A lone tyrosine stands out among the mostly aliphatic side chains of this site on the phosphomevalonate dehydratase small subunit from the TACK group of archaea. The binder is a nanobody of 113 residues. All structures and binding effects here come from computation, and none has been measured.

Target sequence: MRLRCRRVVGGRGEGEAVVSKKPLSFLEGVDVKTGVIIDPELEAVGETVSGKVLVFPWCRGSTVGTYAIYGLASNGVAPSAMVCVEADIVSAVGCAMAGIPLVHRVERNPLTVIRSGDYVVVDADRGVVEVMSRRLGKRSRRL

Starting nanobody: DVQLVESGGGLVQPGGSLRLSCAASESIAGAKFLAWYRQGPGEQRELVAVILGPDVPLYADSVKGRFTISRDNAKNMVYLLMSNLRPEDTAVYYCNRDDLPPWGQGTQVTVSS

Co-folded model of the target and the binder:
Amino acid sequence: MRLRCRRVVGGRGEGEAVVSKKPLSFLEGVDVKTGVIIDPELEAVGETVSGKVLVFPWCRGSTVGTYAIYGLASNGVAPSAMVCVEADIVSAVGCAMAGIPLVHRVERNPLTVIRSGDYVVVDADRGVVEVMSRRLGKRSRRL
Amino acid sequence: DVQLVESGGGLVQPGGSLRLSCAASESIAGAKFLAWYRQGPGEQRELVAVILGPDVPLYADSVKGRFTISRDNAKNMVYLLMSNLRPEDTAVYYCNRDDLPPWGQGTQVTVSS
């Protein structure tokens, strides 16, 4: 599936999707040393964002969260790219500081068309998100 | 290093308006982002408005709908138009490029009846 979107921060990244259907705070809801989502109110709690494509609606909370996003990159545990419904100032500035590609305003709602575990390619420079559904994973083969 | 000089602060009544200016010593055309931060007494400096890349403005929720950031590349100027000001907007306002030093001295905005 190939979807048009809008660039917020340029670059290209790819990886397995981690989807949060609720807004998140990088300051309070993600462990900056590991990239693990620690907010118990989120479906994705316990998953790492490190090397993944994080899909979420927007960031909430303090603009100090920009430094939390930067800290993920400094610790080598940042997402490869981010896809949000609508970019907020924390996501935009945090990703710009960290060099993390960020897109928003995808032509179809990314929270409904992307599932955790799908392989996603974000090309922010071209304004394109490619989604490859991955229903067959390591867990399927172990059942 | 790009030097940034803030001006236009002052004392204003609640509901009033101010226009802040920021003069850059060199071209601002290639910045990743241009931003206004503010710092209240005893508080950390907080980001309030940004222009991302050439022309994408974004705002903190606390100022959305009341503040407008803009730039003039030919003059190397960044502006913050503040309207419907509230006592909680009282702070020193700083202009910055890419969240990098040097920081200017800032300009004081005081909202008081």
């Amino acid at each position: 599936m190939r979807l048009r979107c809008r660039r917020v921060v340029g670059g290209r990244g790819e990886g397995e999707a981690v989807v949060s259907k609720k807004p998140l705070s990088f300051l309070e809801g993600v462990d900056v040393k590991t990239g693990v989502i620690i907010d118990p109110e989120l479906e994705a709690v316990g998953e790492t964002v490190s090397g993944k494509v994080l899909v979420f609606p927007w960031c909430r909370g303090s603009t100090v969260g920009t430094y939390a996003i930067y800290g993920l990159a400094s610790n080598g545990v940042a997402p490869s790219a981010m896809v949000c419904v609508e970019a907020d100032i924390v996501s935009a500035v945090g990703c710009a500081m960290a060099g993390i590609p960020l897109v928003h305003r995808v032509e179809r709602n990314p929270l409904t068309v992307i599932r955790s575990g799908d392989y996603v390619v974000v090309d922010a420079d071209r304004g394109v998100v490619e989604v490859m559904s991955r229903r067959l994973g390591k867990r399927s083969r172990r059942l | 290093d790009v030097q940034l000089v803030e001006s236009g602060g002052g004392l204003v009544q609640p509901g009033g308006s101010l226009r802040l200016s920021c003069a850059a010593s060199e071209s601002i055309a290639g910045a990743k982002f241009l931003a206004w931060y503010r710092q209240g007494p005893g508080e950390q400096r907080e980001l309030v408005a940004v222009i991302l890349g050439p022309d994408v403005p974004l705002y903190a929720d606390s100022v959305k709908g009341r503040f407008t950031i803009s730039r003039d590349n030919a003059k190397n100027m960044v502006y913050l138009l503040m309207s419907n000001l509230r006592p909680e907007d009282t702070a020193v306002y700083y202009c910055n490029r890419d969240d990098l030093p040097p920081w200017g001295q800032g300009t004081q905005v005081t909202v008081s009846s």

Residues are numbered sequentially along each chain, not by an antibody scheme. Each design makes one swap in the parent, the best nanobody so far.

Does Phe33Met, which replaces a CDR1 ring resting on the target's helical Val93, Ala96 and Met97, make the nanobody bind more tightly? No, predicted binding is far weaker. The design has no reliable pose, so its contacts cannot be read, but a flexible chain may be a poor substitute for the flat ring.

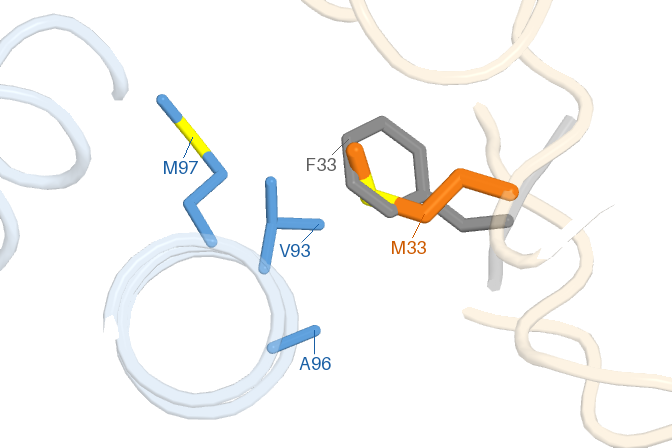
Phe33Met is shown with the old side chain in gray, the new one in orange, and target Val93, Ala96 and Met97 in blue. Dashes in these pictures mark polar contacts in a single prediction; a bond that most other predictions lack is treated as absent in the text.

What happens when Phe33Tyr adds a hydroxyl to that ring beside target Val93, Ala96 and Met97? Binding is expected to deteriorate sharply. Tyrosine keeps the first two contacts but loses Met97, and binder Asp99 stops leaning on target Tyr67. The hydroxyl may be hard to accommodate against this nonpolar patch.

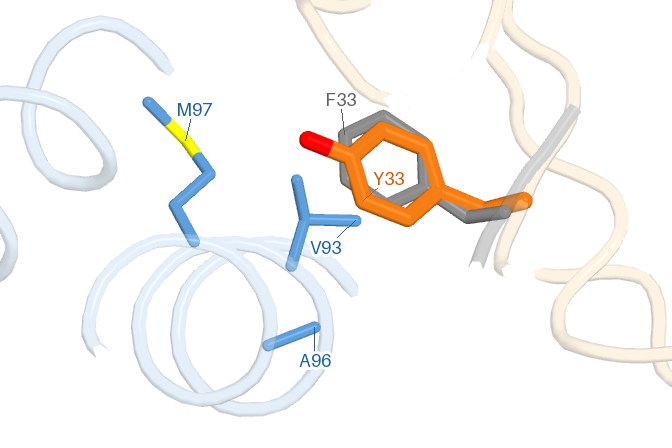
Phe33Tyr appears beside target Val93, Ala96 and Met97.

Does Val50Ala, trimming a CDR2 side chain that meets target Ile89 and Val93, hurt or help? It hurts predicted binding badly. Alanine makes no lasting contact, and the nanobody adopts a different pose. The valine's branches probably fill space that helps seat the binder on the helix.

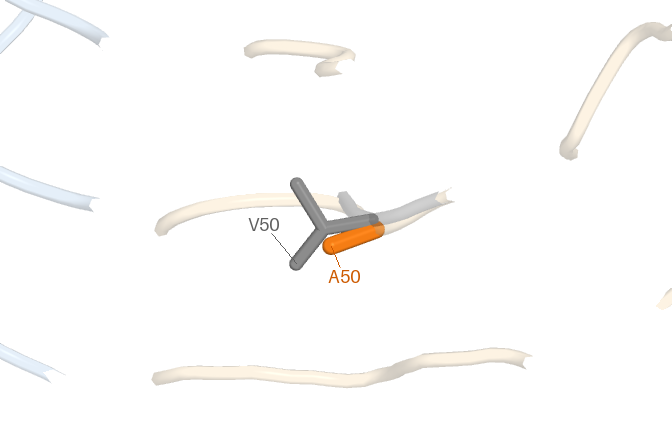
Val50Ala is shown with the old binder laid onto the new pose and no target residue near enough to draw.

Does Leu58Phe, enlarging a CDR2 residue that touches only target Ile89, reduce binding? No, it increases predicted binding, and this design becomes the parent. The ring keeps Ile89 and also reaches target Val8, Ala87, Asp88 and Ala92. Its broad face seems to bridge strand, loop and helix where leucine falls short.

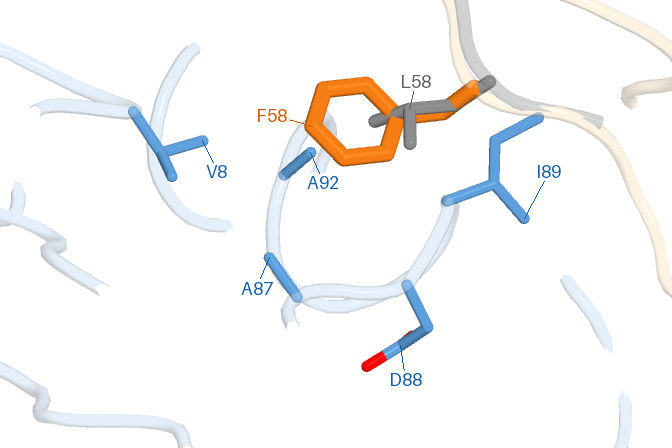
Leu58Phe appears among target Val8, Ala87, Asp88, Ile89 and Ala92.

What is the effect of Ala29Ser, at a CDR1 position with no stable target contact? It is neutral, with computed binding about the same, and the swap is not kept. Binder Leu52 picks up target Ala96, but the serine finds no partner, which may be why its hydroxyl matters little.

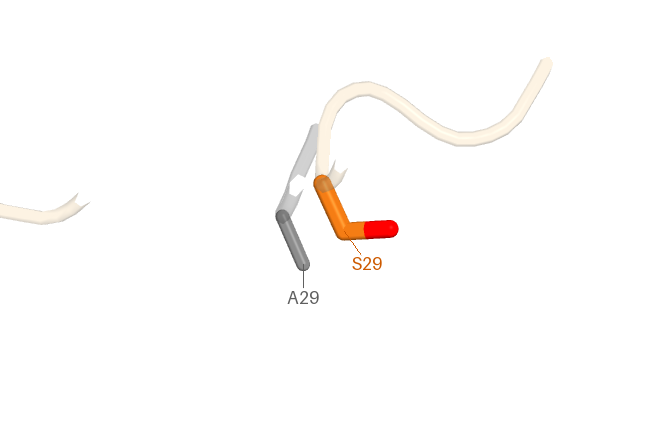
Ala29Ser is shown with no target residue close enough to draw.

With Phe58 now in the parent, does Phe33Met tighten binding by replacing the ring on target Val93, Ala96 and Met97? No, modelled binding is again far weaker. Methionine holds only Val93, while binder Leu52 loses target Val8 and Ala92. The ring probably both covers the helix and steadies the neighbouring CDR2 contacts.

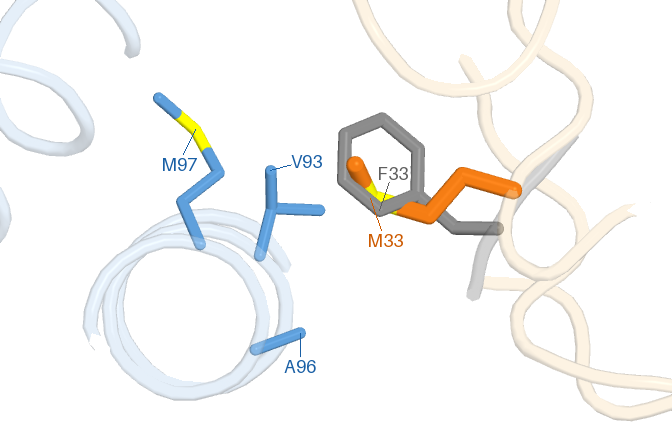
Phe33Met is drawn with target Val93, Ala96 and Met97.

What happens when Asp99Gly removes the side chain of a CDR3 residue that hydrogen bonds to target Tyr67 and lies against both it and Met97? Binding is predicted to improve, and this design becomes the parent. Glycine gives up the packing but hydrogen bonds to Tyr67 through its backbone. It may spare the cost of partly burying a charge, or let the loop bend more comfortably.

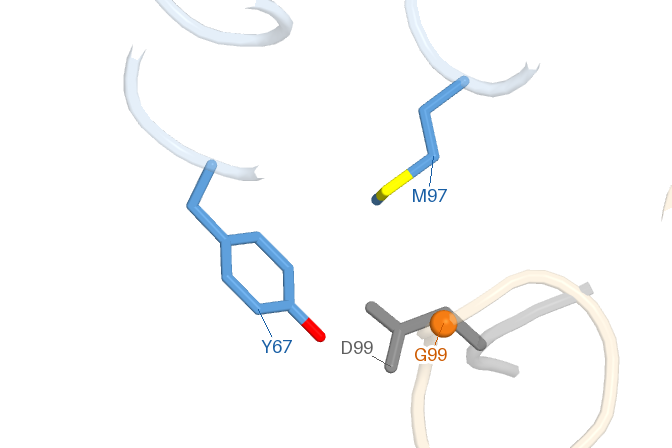
Asp99Gly appears beside target Tyr67 and Met97.

Does Leu52Trp hurt or help, where the parent's CDR2 leucine sits on target Val8 and Ala92? It hurts greatly in the prediction. Tryptophan touches target Val9, Ala92, Val93 and Ala96, but Val8 is lost, and binder Phe58 parts from target Asp88. The double ring may be too bulky to fit without disturbing its neighbours, however much surface it reaches.

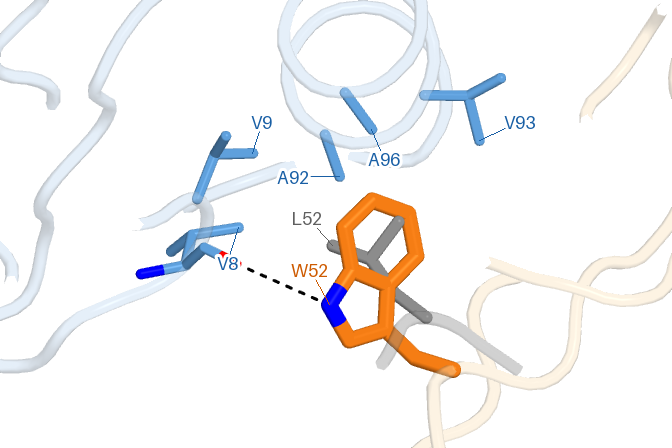
Leu52Trp is shown with target Val8, Val9, Ala92, Val93 and Ala96.

Does Leu100Val, shortening a CDR3 residue with no consistent hold on the target, reduce binding? No, predicted binding holds, and the parent stays as it is. Valine makes no regular contact either, so there is probably little to gain or lose.

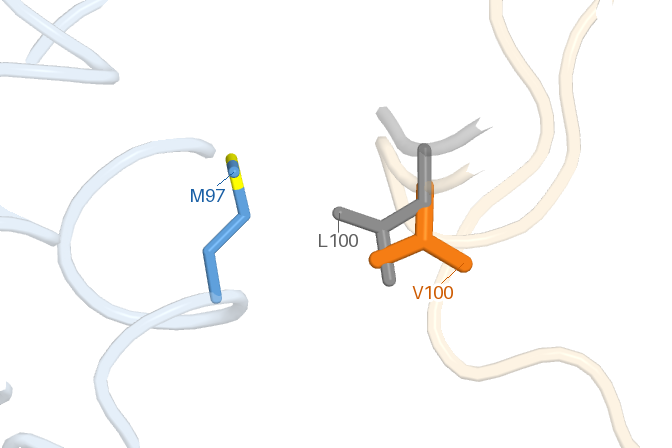
Leu100Val is drawn with target Met97.

What is the effect of Phe58Leu, taking away the ring that spans target Val8, Ala87, Asp88, Ile89 and Ala92? It is unfavourable, as computed binding suffers. Leucine reaches only Ile89, and binder Leu52 loses target Val8. This reversal suggests that the ring's coverage still matters with Gly99 in the binder.

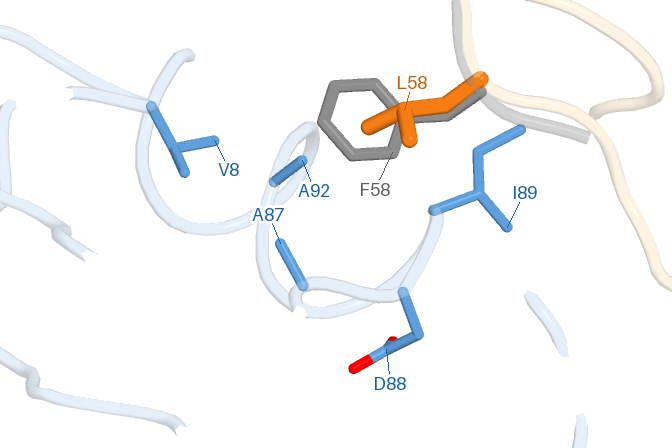
Phe58Leu appears among target Val8, Ala87, Asp88, Ile89 and Ala92.

Does Phe58Tyr, adding a hydroxyl to the ring on that same patch, give tighter binding than the parent? No, predicted binding is essentially unchanged, and phenylalanine stays. Tyrosine loses target Val8 but keeps Ala87, Asp88, Ile89 and Ala92. The shared ring appears to do the work, and the hydroxyl is tolerated here, unlike at binder position 33.

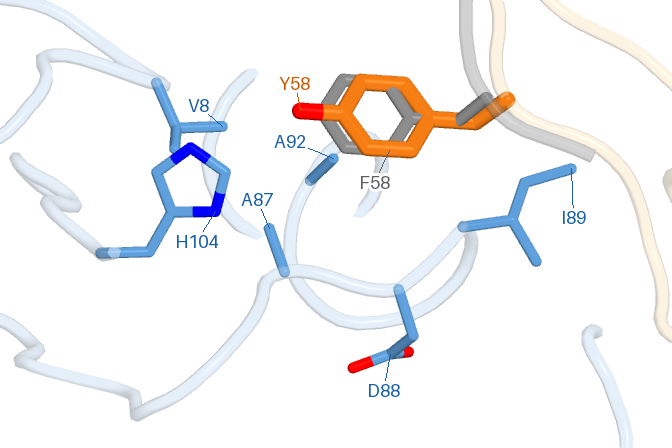
Phe58Tyr is shown with target Val8, Ala87, Asp88, Ile89, Ala92 and His104.

What happens when Val50Thr makes the side chain against target Ile89 and Val93 more polar? Binding is expected to stay level, and the parent keeps valine. Threonine preserves both contacts. It has nearly the same branched outline as valine, suggesting that shape counts for more here than strictly nonpolar chemistry.

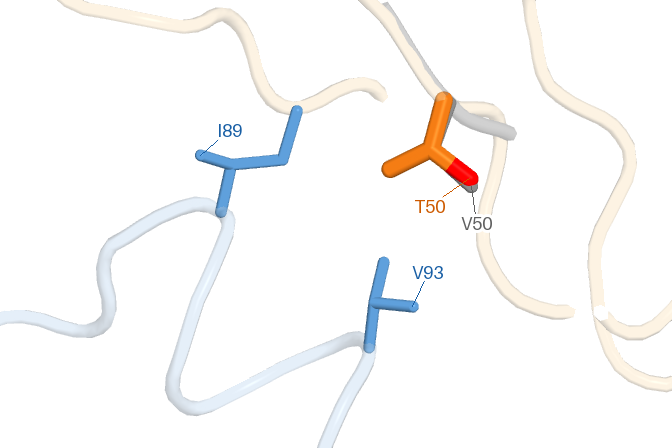
Val50Thr appears beside target Ile89 and Val93.

Does Gly99Pro hurt or help, given that the glycine's backbone hydrogen bonds to target Tyr67? It hurts modelled binding severely. Proline keeps the bond and touches target Met97, while binder Gln44 and Leu100 gain target Val64 and Tyr70, respectively. However, binder Phe33 loses target Ala96 and Met97, and binder Leu52 loses target Val8. The rigid proline may reshape CDR3 and pull more valuable packing out of place.

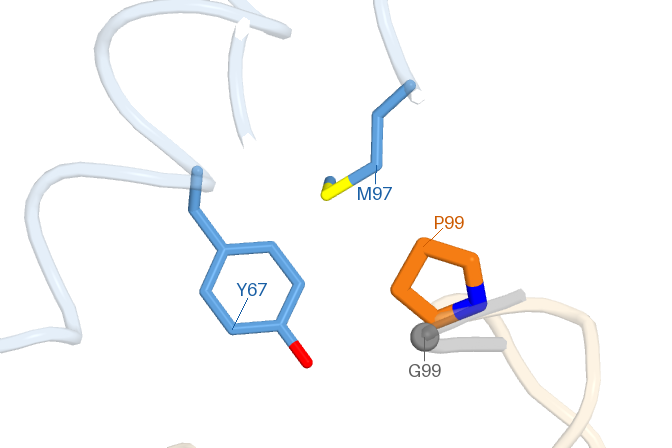
Gly99Pro is drawn with target Tyr67 and Met97.

Does Val50Tyr, putting a large ring where valine meets target Ile89 and Val93, reduce binding? Yes, it greatly reduces predicted binding. No dependable pose emerges, so the new contacts are unknown. Crowding is a plausible cause, since this position accepts threonine but neither the smaller alanine nor the larger tyrosine.

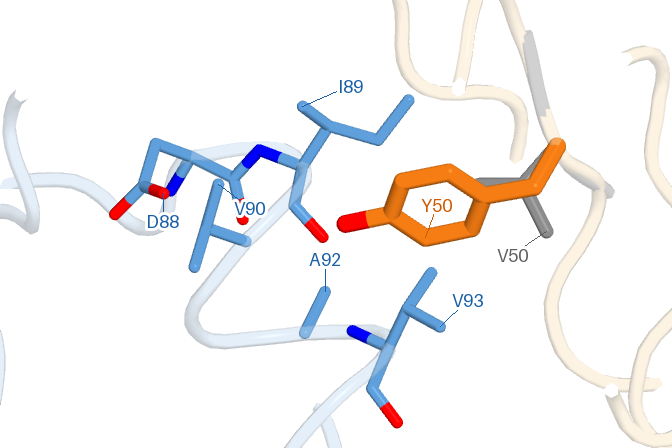
The Val50Tyr variant is laid onto the earlier design's pose, with target Asp88, Ile89, Val90, Ala92 and Val93.

What is the effect of Leu52Glu, bringing a charge to where leucine touches target Val8 and Ala92? It is unfavourable, with weaker binding predicted. Glutamate settles on nothing in the target, although binder Lys32 gains a hydrogen bond to the backbone of target Met97. The nonpolar patch probably offers a carboxylate no compensation for leaving water.

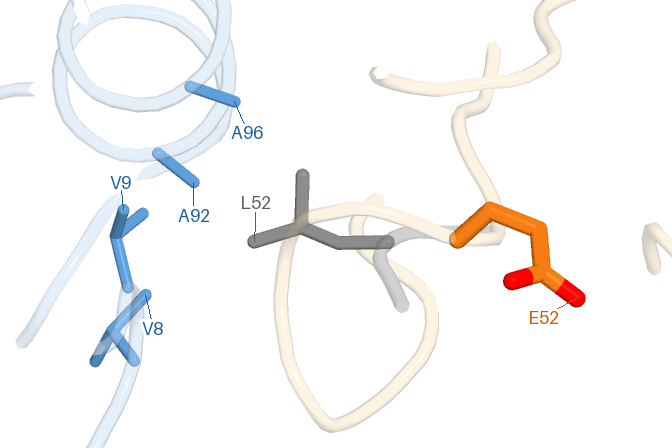
Leu52Glu is shown with target Val8, Val9, Ala92 and Ala96.

Does Asp98Tyr, at a CDR3 position that only grazes target Met97, make binding tighter? No, computed binding is weaker. Tyrosine also just brushes Met97. Binder Leu100 gains target Tyr70 and Met97, while binder Leu52 and Phe58 lose target Val8 and Asp88, respectively. The tyrosine's own contacts do not explain the decline, which may reflect a shift in how the loops sit.

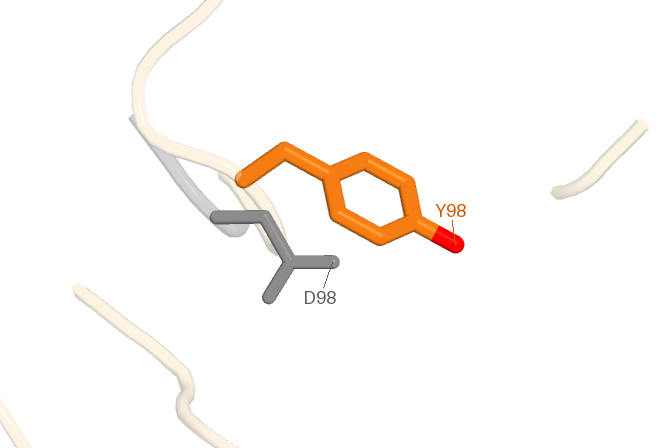
Asp98Tyr appears with no target residue near enough to draw.

What happens when Leu52Phe sets a single ring in place of the leucine on target Val8 and Ala92? Predicted binding stays about level, and leucine is retained. Phenylalanine keeps Ala92 and trades Val8 for target Val93 and Ala96, while binder Leu100 gains target Tyr70. The exchange seems even, with room for this ring though apparently not for tryptophan.

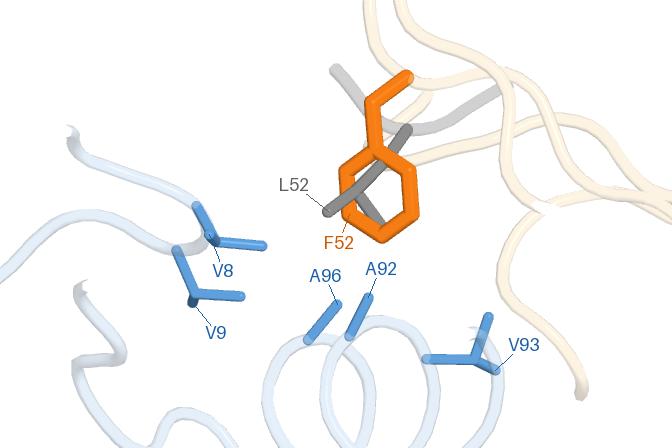
Leu52Phe is drawn with target Val8, Val9, Ala92, Val93 and Ala96.

Does Phe33Trp, widening the aromatic surface on target Val93, Ala96 and Met97, hurt or help? It hurts predicted binding. Tryptophan touches the same residues, so the contacts alone do not account for the loss. Together with methionine and tyrosine, it suggests a close fit to the plain phenyl ring.

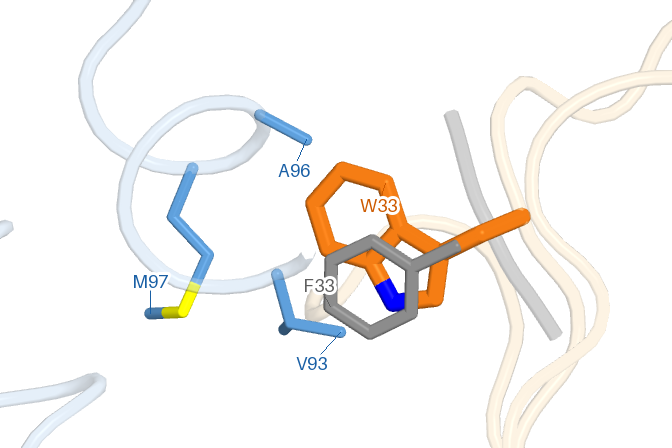
Phe33Trp appears beside target Val93, Ala96 and Met97.

Which design is best overall? It is the one carrying Leu58Phe and Asp99Gly, which has a confidently modelled interface and is predicted to bind far better than the starting nanobody.

Final nanobody: DVQLVESGGGLVQPGGSLRLSCAASESIAGAKFLAWYRQGPGEQRELVAVILGPDVPFYADSVKGRFTISRDNAKNMVYLLMSNLRPEDTAVYYCNRDGLPPWGQGTQVTVSS

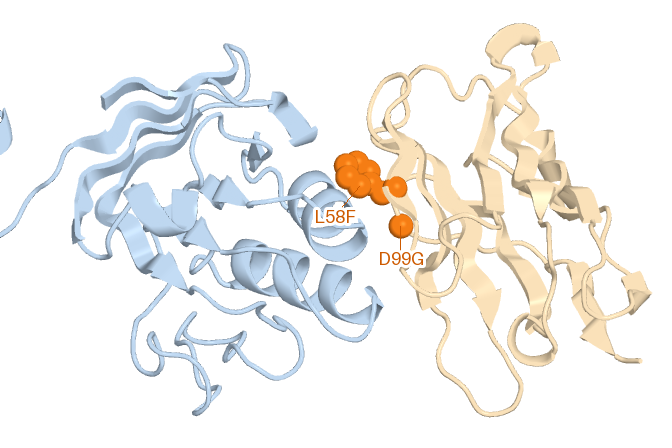
The whole final complex shows the target in pale blue and the binder in pale orange, with Leu58Phe and Asp99Gly as orange spheres.

What does this target want from a binder? The predictions favour closely fitted, largely nonpolar packing along the target helix from Ile89 to Met97. Binder position 33 does best with phenylalanine, position 50 with a small branched valine or threonine, and position 52 with leucine or phenylalanine. At binder position 58, phenylalanine or tyrosine extends the packing onto the target's Ala87 and Asp88 loop.

Beside this patch, the predictions favour glycine at binder position 99, with its backbone bonded to target Tyr67. The binder's framework Leu47, never swapped, rests on target Thr63, Ile89 and Val93 and makes a backbone hydrogen bond to Thr63.

In the binder, they argue against methionine, tyrosine or tryptophan at 33, alanine or tyrosine at 50, tryptophan or glutamate at 52, leucine at 58, tyrosine at 98 and proline at 99. New contacts seem to be worth little when they displace the packing already there.